Designing a nanobody against a Desulfobacterales nucleotidyltransferase domain-containing protein

A lone phenylalanine stands out among the many charged and aliphatic side chains of this site, where helices meet the edge of a sheet. The target is a nucleotidyltransferase domain-containing protein from Desulfobacterales, or possibly one domain of it.

Target sequence: MRQPINTKKLIEKIEKFANDISSEKGPFILFGLFQREKLINSWDLVICASWLKLHDFNVLKYIENKLRYYIEEDERLSIGRLVTISQDNPWISEVLAIPKNKKGITELRNSELFGHNMRQAFIIKSQ

Starting nanobody: DVQLQASGGGSVQAGGSLRLSCVASQNIFNGGEGGWYRQVPGSQRERVALIRLFSTSYAGSVEGRFTISRDNAKNSIYLQMNNLKPEDSAVYYCRADNFGSYWGQGTQVTVSS

The predicted pose of the binder on its target:
């Protein structure tokens, strides 16, 4: 009998991934997992960083390939998209206005972000 | 503004093959979700195939016969359609999802007996 994906463990692994990439490439302005209301059992990985050009094929491929070593196959299948946001996007100001959790990772439920209703969101890096 | 342009439709005999292409004006498929949908007059538009970051999925009626693929260097997704049947006749639309839905104009596929 297969067990459901453990979201808590996934977030821990993704945080470690974010830390390692940040040490290699530079800080993230935004790094988080977002589940839009209409995306059942699927996450959007949303990132923003000054070192990241929008839609840079080589950087996105690097992130995709490296992520395969941090999470299991069923966890990877739950991540549907890698979405890059310009630091000029007004949605960055929207996210940065959210009060930060003392533990560093902010969890939101049933919230409107980026023009979408989010069932759940984990803001892992924001600055 | 993102523009999607679908092409590659045409007429074929049953059992034949076609390859559809969808070119985006920006690199929106890299890391994003791409898809092919189809519609016959009088019916709802139906999902045919999706390509996501680590996975693909297909409607049951086309699984094993159709293959979606992506070429990020060309800002494109494709639908290879093999062993075509008359019931595959429809207008085929491509779609991109990157926190917003973008649609192509459609390309007609006609499969004759």
């Amino acid at each position: 009998m297969r067990q459901p994906i453990n979201t808590k463990k996934l977030i821990e692994k993704i945080e470690k991934f974010a830390n390692d990439i940040s040490s290699e490439k530079g800080p993230f302005i935004l790094f988080g997992l977002f589940q839009r209301e209409k995306l059942i059992n699927s996450w959007d990985l949303v990132i923003c960083a000054s070192w990241l050009k929008l839609h840079d094929f080589n950087v996105l491929k690097y992130i995709e390939n490296k992520l395969r070593y941090y999470i299991e196959e069923d966890e990877r299948l739950s991540i549907g998209r890698l979405v890059t946001i310009s630091q000029d996007n007004p949605w960055i100001s929207e996210v940065l206005a959210i009060p930060k959790n003392k533990k560093g990772i902010t969890e939101l439920r049933n919230s409107e972000l980026f023009g979408h209703n989010m069932r759940q969101a984990f803001i892992i890096k924001s600055q | 503004d993102v523009q999607l342009q679908a092409s590659g439709g045409g007429s074929v005999q049953a059992g034949g093959s076609l390859r559809l292409s969808c070119v985006a004006s920006q690199n929106i498929f890299n890391g994003g979700e791409g898809g092919w949908y189809r519609q016959v007059p009088g019916s709802q538009r139906e999902r045919v195939a999706l390509i996501r970051l680590f996975s693909t999925s297909y409607a049951g009626s086309v699984e094993g016969r159709f293959t979606i693929s992506r070429d990020n260097a060309k800002n494109s997704i494709y639908l290879q359609m093999n062993n075509l049947k008359p019931e595959d006749s429809a207008v085929y639309y491509c779609r991109a999802d990157n926190f917003g839905s973008y649609w192509g104009q459609g390309t007609q596929v006609t499969v004759s007996s």

That phenylalanine is target F57, numbering each chain sequentially rather than by an antibody scheme. All structures and binding outcomes here come from computation, not experiment. Each variant is built on and compared with the baseline, the best design up to that point. Replacements are always in the binder.

1. L53T, in CDR2, scores far below the starting design. The leucine rests against target E64 and L82 while its backbone hydrogen bonds to that of G80. Threonine yields no reliable model of the complex, perhaps because a short, polar, β-branched side chain cannot fill the same space.

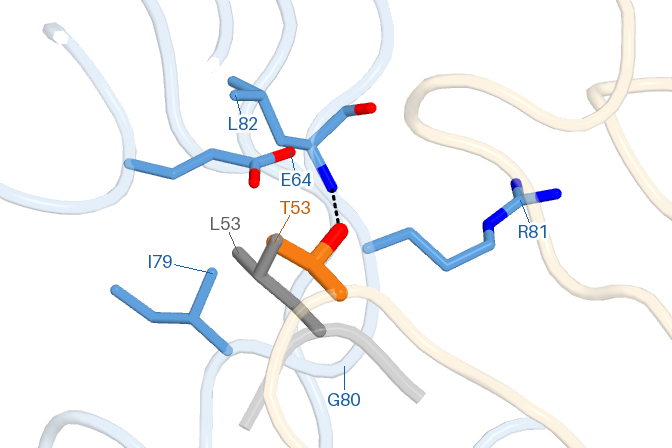
L53T beside target E64, G80 and L82, with the old side chain gray, the new one orange and target residues blue. In every panel, a dashed line is a polar contact in that particular model; some don't hold up in repeat predictions, and the text doesn't count them.

2. With N30H in CDR1 plus D97E and F99E in CDR3, predicted affinity increases, and all three enter the baseline. H30 keeps target F57 and L60, adds K61 and hydrogen bonds to E64. E97 preserves the salt bridge to target R36. Position 99 trades a broad patch, including target V83, W91 and F114, for a hydrogen bond to H55. Binder I28 and N98 also pick up target H55 and R81, respectively. This comparison cannot credit any single replacement.

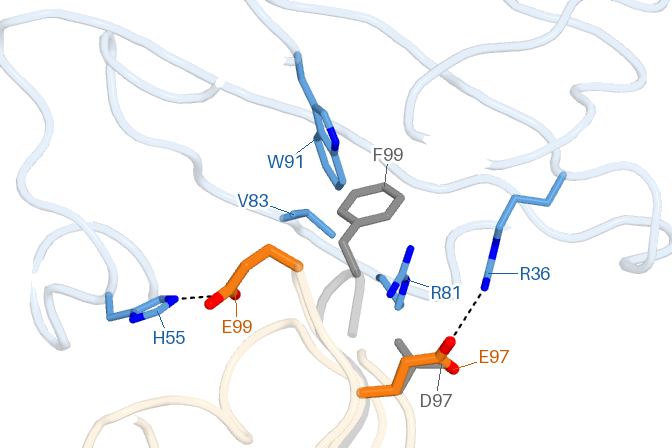
F99E and D97E near target R36, H55 and W91, with the old binder overlaid on the new pose.

3. R52L, in CDR2, is expected to hurt badly. The arginine hydrogen bonds to target S42 and lies against G80. Leucine has neither the reach nor the polar tip, which may be why no convincing complex emerges.

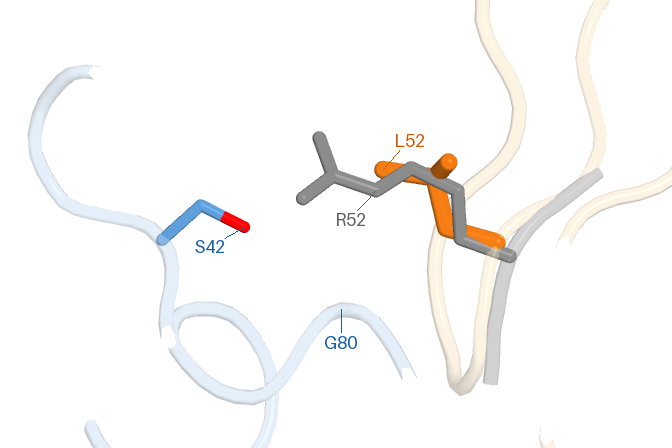
R52L overlaid on the earlier pose, with target S42 and G80.

4. F54Y, in CDR2, scores above the baseline and is kept. Phenylalanine touches target E64, L67, R68 and R76, whereas tyrosine settles against R76 and L77. A hydroxyl plausibly suits these charged surroundings, but the contacts alone do not explain the gain.

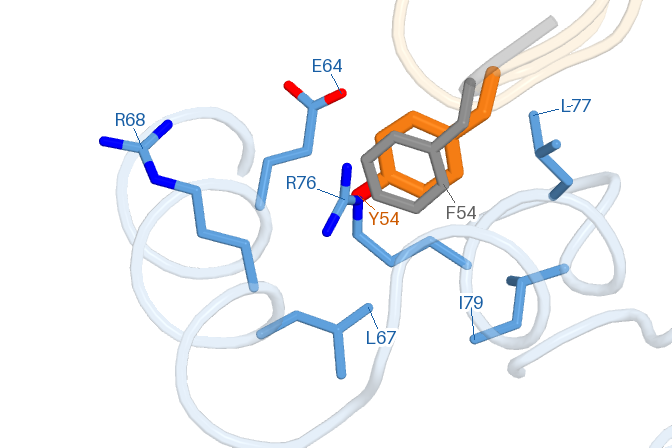
F54Y among target E64, L67, R68, R76 and L77.

5. L53Y sharply decreases predicted affinity. Leucine sits by target E64 and pairs its backbone with G80, but the tyrosine variant cannot be placed with confidence. Since the smaller threonine also fares poorly, the position seems selective for shape.

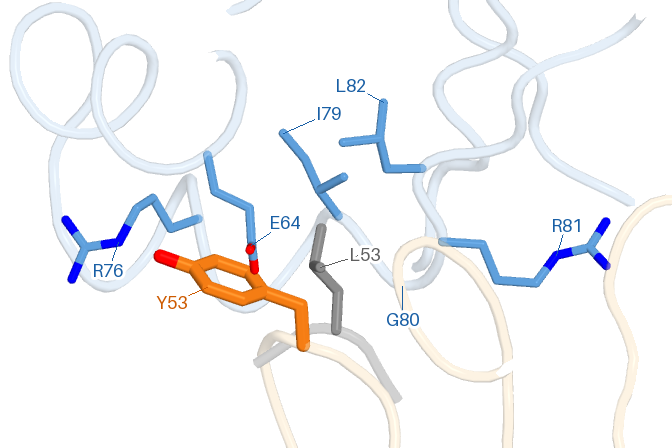
L53Y overlaid on the earlier pose, near target E64, G80 and L82.

6. R52G scores far below the baseline. Glycine removes the side chain that touches target L39 and G80 and hydrogen bonds to S42, and the binding mode becomes uncertain. Those contacts apparently outweigh any repulsion between the arginine and nearby target R36.

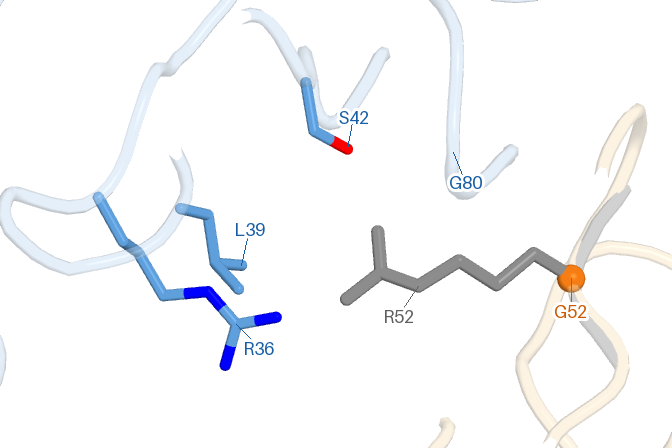
R52G overlaid on the earlier pose, with target R36, L39, S42 and G80.

7. H30I, in CDR1, is expected to hurt. Isoleucine still covers target F57, L60 and K61 but cannot hydrogen bond to E64. New contacts elsewhere, including a salt bridge from binder E97 to target R81, do not compensate, suggesting that histidine's polarity is useful in this baseline.

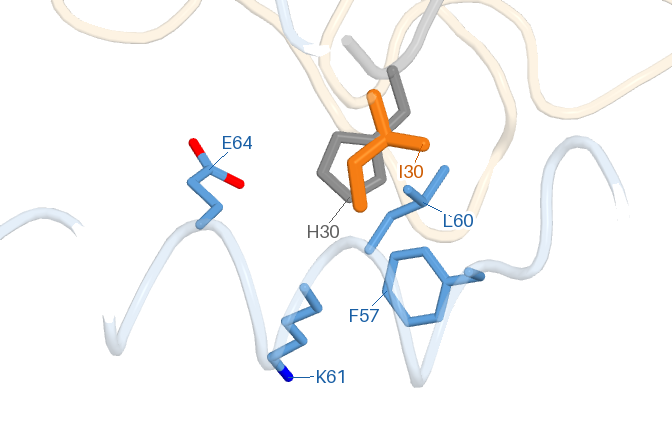
H30I against target F57, L60, K61 and E64.

8. For G32M, in CDR1, predicted affinity decreases steeply. The glycine only grazes target G80, R81 and L82, and methionine leaves no trustworthy pose. The loop may need glycine's small size or backbone freedom to approach this strand.

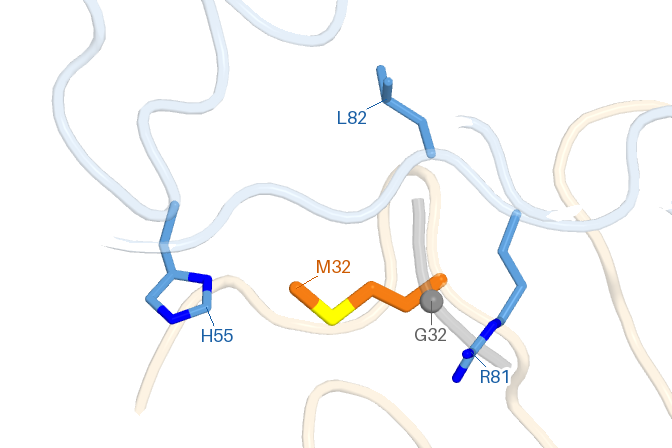
G32M with target H55, R81 and L82.

9. E97Y, in CDR3, scores below the baseline. The salt bridge to target R36 gives way to packing against R81, and binder Q26 loses its hydrogen bond to target H55. An acid appears to suit this arginine-rich patch better than a neutral ring.

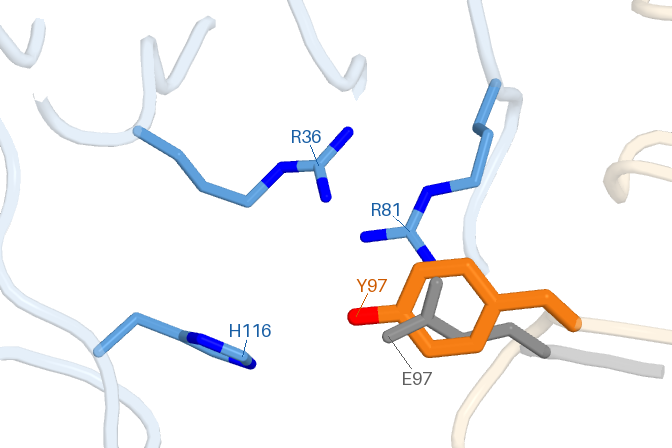
E97Y near target R36, R81 and H116.

10. G31K, in CDR1, is expected to hurt considerably. Glycine makes a main-chain hydrogen bond with target L82, while the lysine variant has no dependable placement. A positive charge may be unwelcome near target L60, K61 and L82.

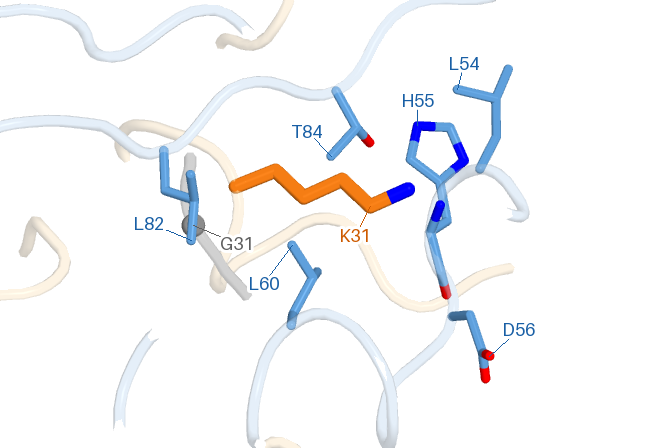
G31K overlaid on the earlier pose, near target H55, L60 and L82.

11. E99F restores the starting CDR3 residue, and predicted affinity decreases greatly. The glutamate that hydrogen bonds to target H55 is gone, and phenylalanine's original packing is not recovered with any confidence. This isolates a preference for E99 in the present background, possibly because the other replacements favor a different loop arrangement.

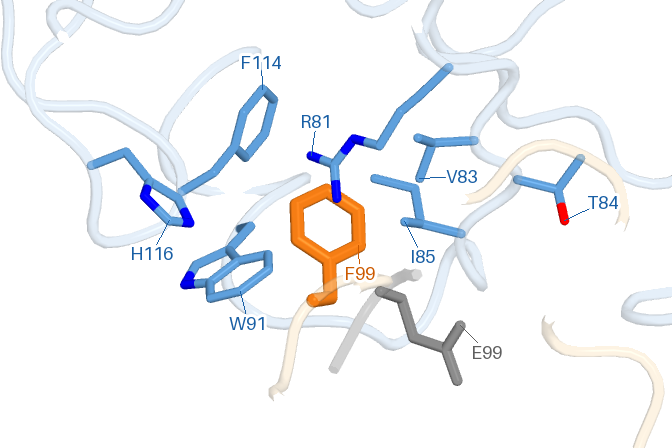
E99F with target V83, W91, F114 and H116.

12. G31M and E33Y in CDR1, combined with Y54D in CDR2, score far below the baseline. Beforehand, G31 bonds to the backbone of target L82, E33 brushes target R81, and Y54 leans on target R76 and L77. The variant gives no credible complex. Losing the ring at 54 is a plausible cause, but the effects cannot be separated.

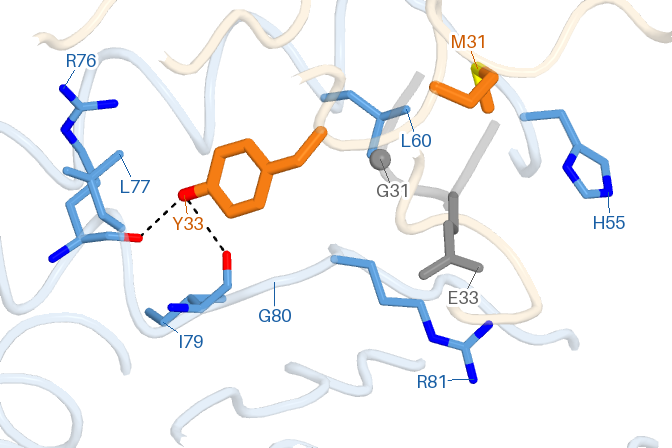
G31M and E33Y near target H55, L60, G80 and R81.

13. G31Y increases predicted affinity and joins the baseline. The backbone bond to target L82 survives, while the ring packs among F57, L60, K61, E64 and L82. The tyrosine also hydrogen bonds to target E64 and the K61 backbone. Binder H30 cedes target L60 and K61, and binder R52 gains a salt bridge to target D44. Given the lysine result, the benefit probably comes from a neutral ring with a polar tip rather than from bulk alone.

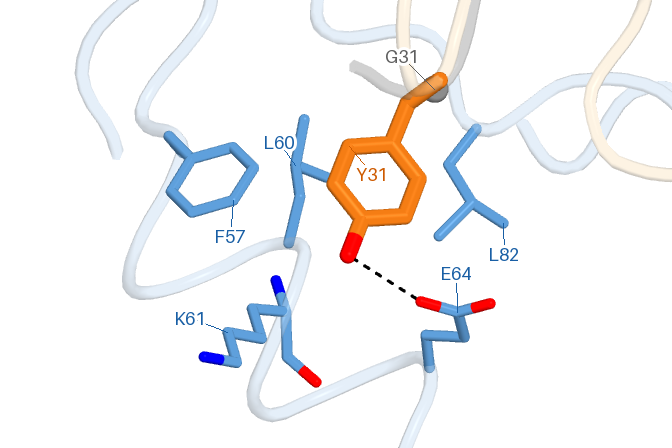
G31Y among target F57, L60, K61, E64 and L82.

14. Y54F, a return to the original residue, scores far below the new baseline. The ring still meets target R76 and L77, but its hydrogen bonds to E64 and R76 vanish, as does the one from binder E97 to target H116. Only a hydroxyl is removed, so its bonding likely matters here.

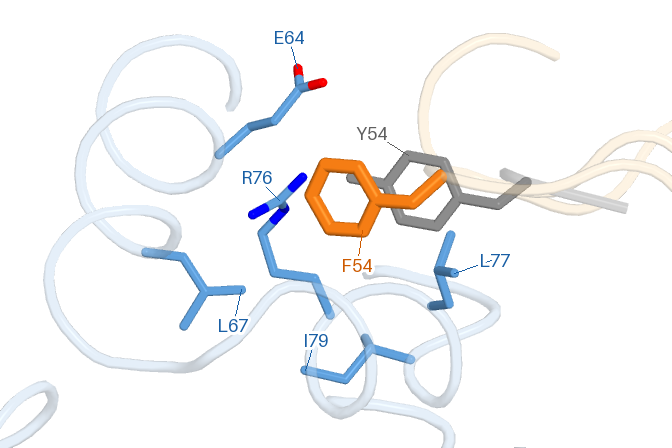
Y54F beside target E64, R76 and L77.

15. G32W is expected to hurt severely. Where glycine skims target G80 and R81, tryptophan lies against H55 and F57. Despite some gains elsewhere, binder Q26 and I28 lose target H55, and binder N27 loses target F57. The large ring seems to displace its own loop, consistent with the methionine result.

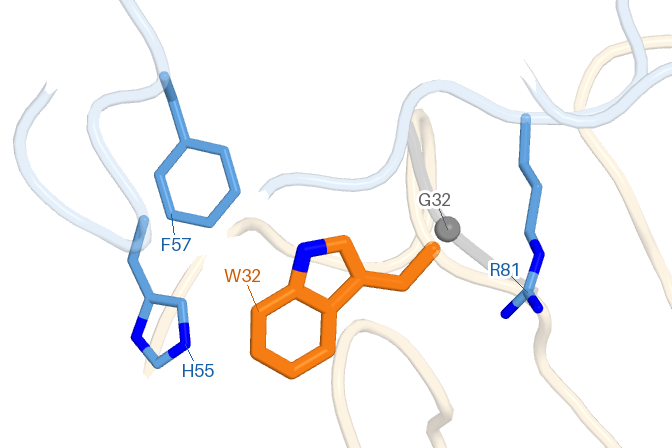
G32W with target H55, F57 and R81.

16. With Y54V, predicted affinity decreases heavily. No well-defined complex results, and valine is presumably too short to replace the ring against target R76 and L77. Its side chain also cannot hydrogen bond to target E64 or R76.

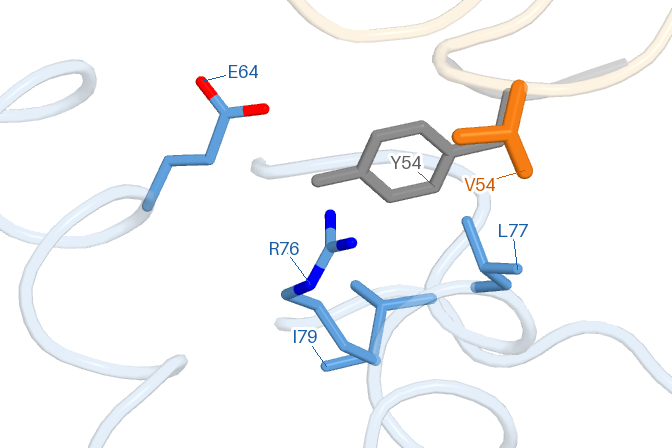
Y54V overlaid on the earlier pose, near target E64, R76 and L77.

17. I28N, in CDR1, scores far below the baseline. Isoleucine packs against target H55, which asparagine hardly reaches. Binder Q26 also loses its bond to H55, and binder R52 its packing on target R81. A hydrophobic side chain here may help hold the loop in position.

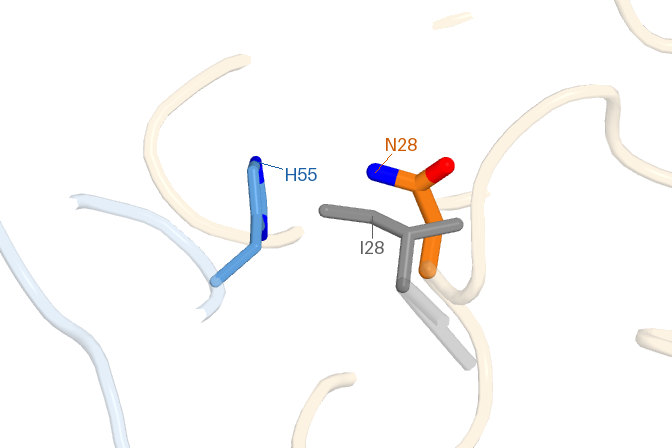
I28N next to target H55.

18. R52V is expected to hurt greatly. In this baseline the arginine forms a salt bridge with target D44, hydrogen bonds to S42 and rests on G80 and R81. Valine, like leucine and glycine, leaves the pose unresolved, pointing to a need for a long, polar side chain.

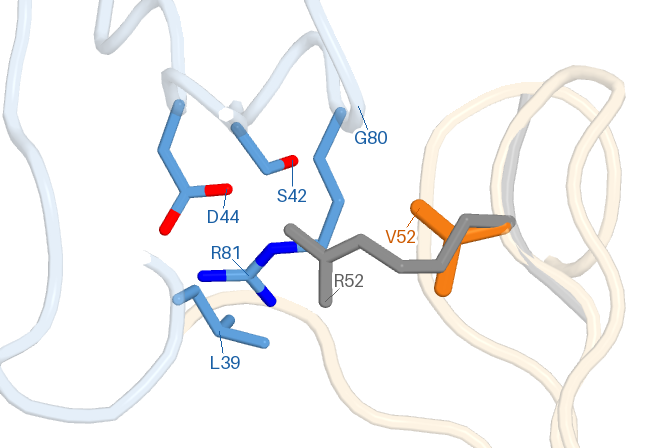
R52V overlaid on the earlier pose, with target S42, D44, G80 and R81.

The best design overall is variant 13, which carries N30H, G31Y, F54Y, D97E and F99E. It scores far above the starting nanobody, and its interface is predicted with confidence.

Final sequence: DVQLQASGGGSVQAGGSLRLSCVASQNIFHYGEGGWYRQVPGSQRERVALIRLYSTSYAGSVEGRFTISRDNAKNSIYLQMNNLKPEDSAVYYCRAENEGSYWGQGTQVTVSS

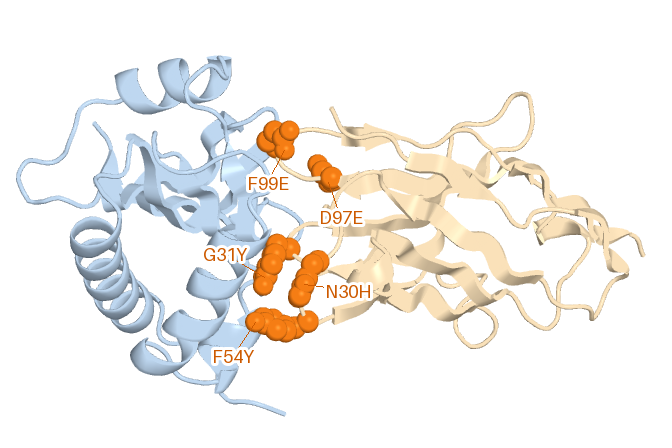
The final complex, with the target pale blue, the binder pale orange and side chains that differ from the start as orange spheres.

Against this target, the predictions favor tyrosines at binder positions 31 and 54, each combining packing on the helices with a hydrogen bond to target E64. Along the sheet edge, they favor backbone pairing from binder Y31 to target L82 and from binder L53 to target G80, with leucine preferred over threonine or tyrosine at 53. The preferred charged residues are arginine at 52 for target S42 and D44, an acid at 97 for target R36, and, in this background, glutamate at 99 for target H55. The rest of CDR1 does best with isoleucine at 28, histidine at 30 and glycine at 32.

The predictions argue against bulk at 32, lysine at 31, asparagine at 28, and nonpolar replacements at 52 or 54. New packing is not enough in these models when it costs a salt bridge or dislodges the neighboring loop residues.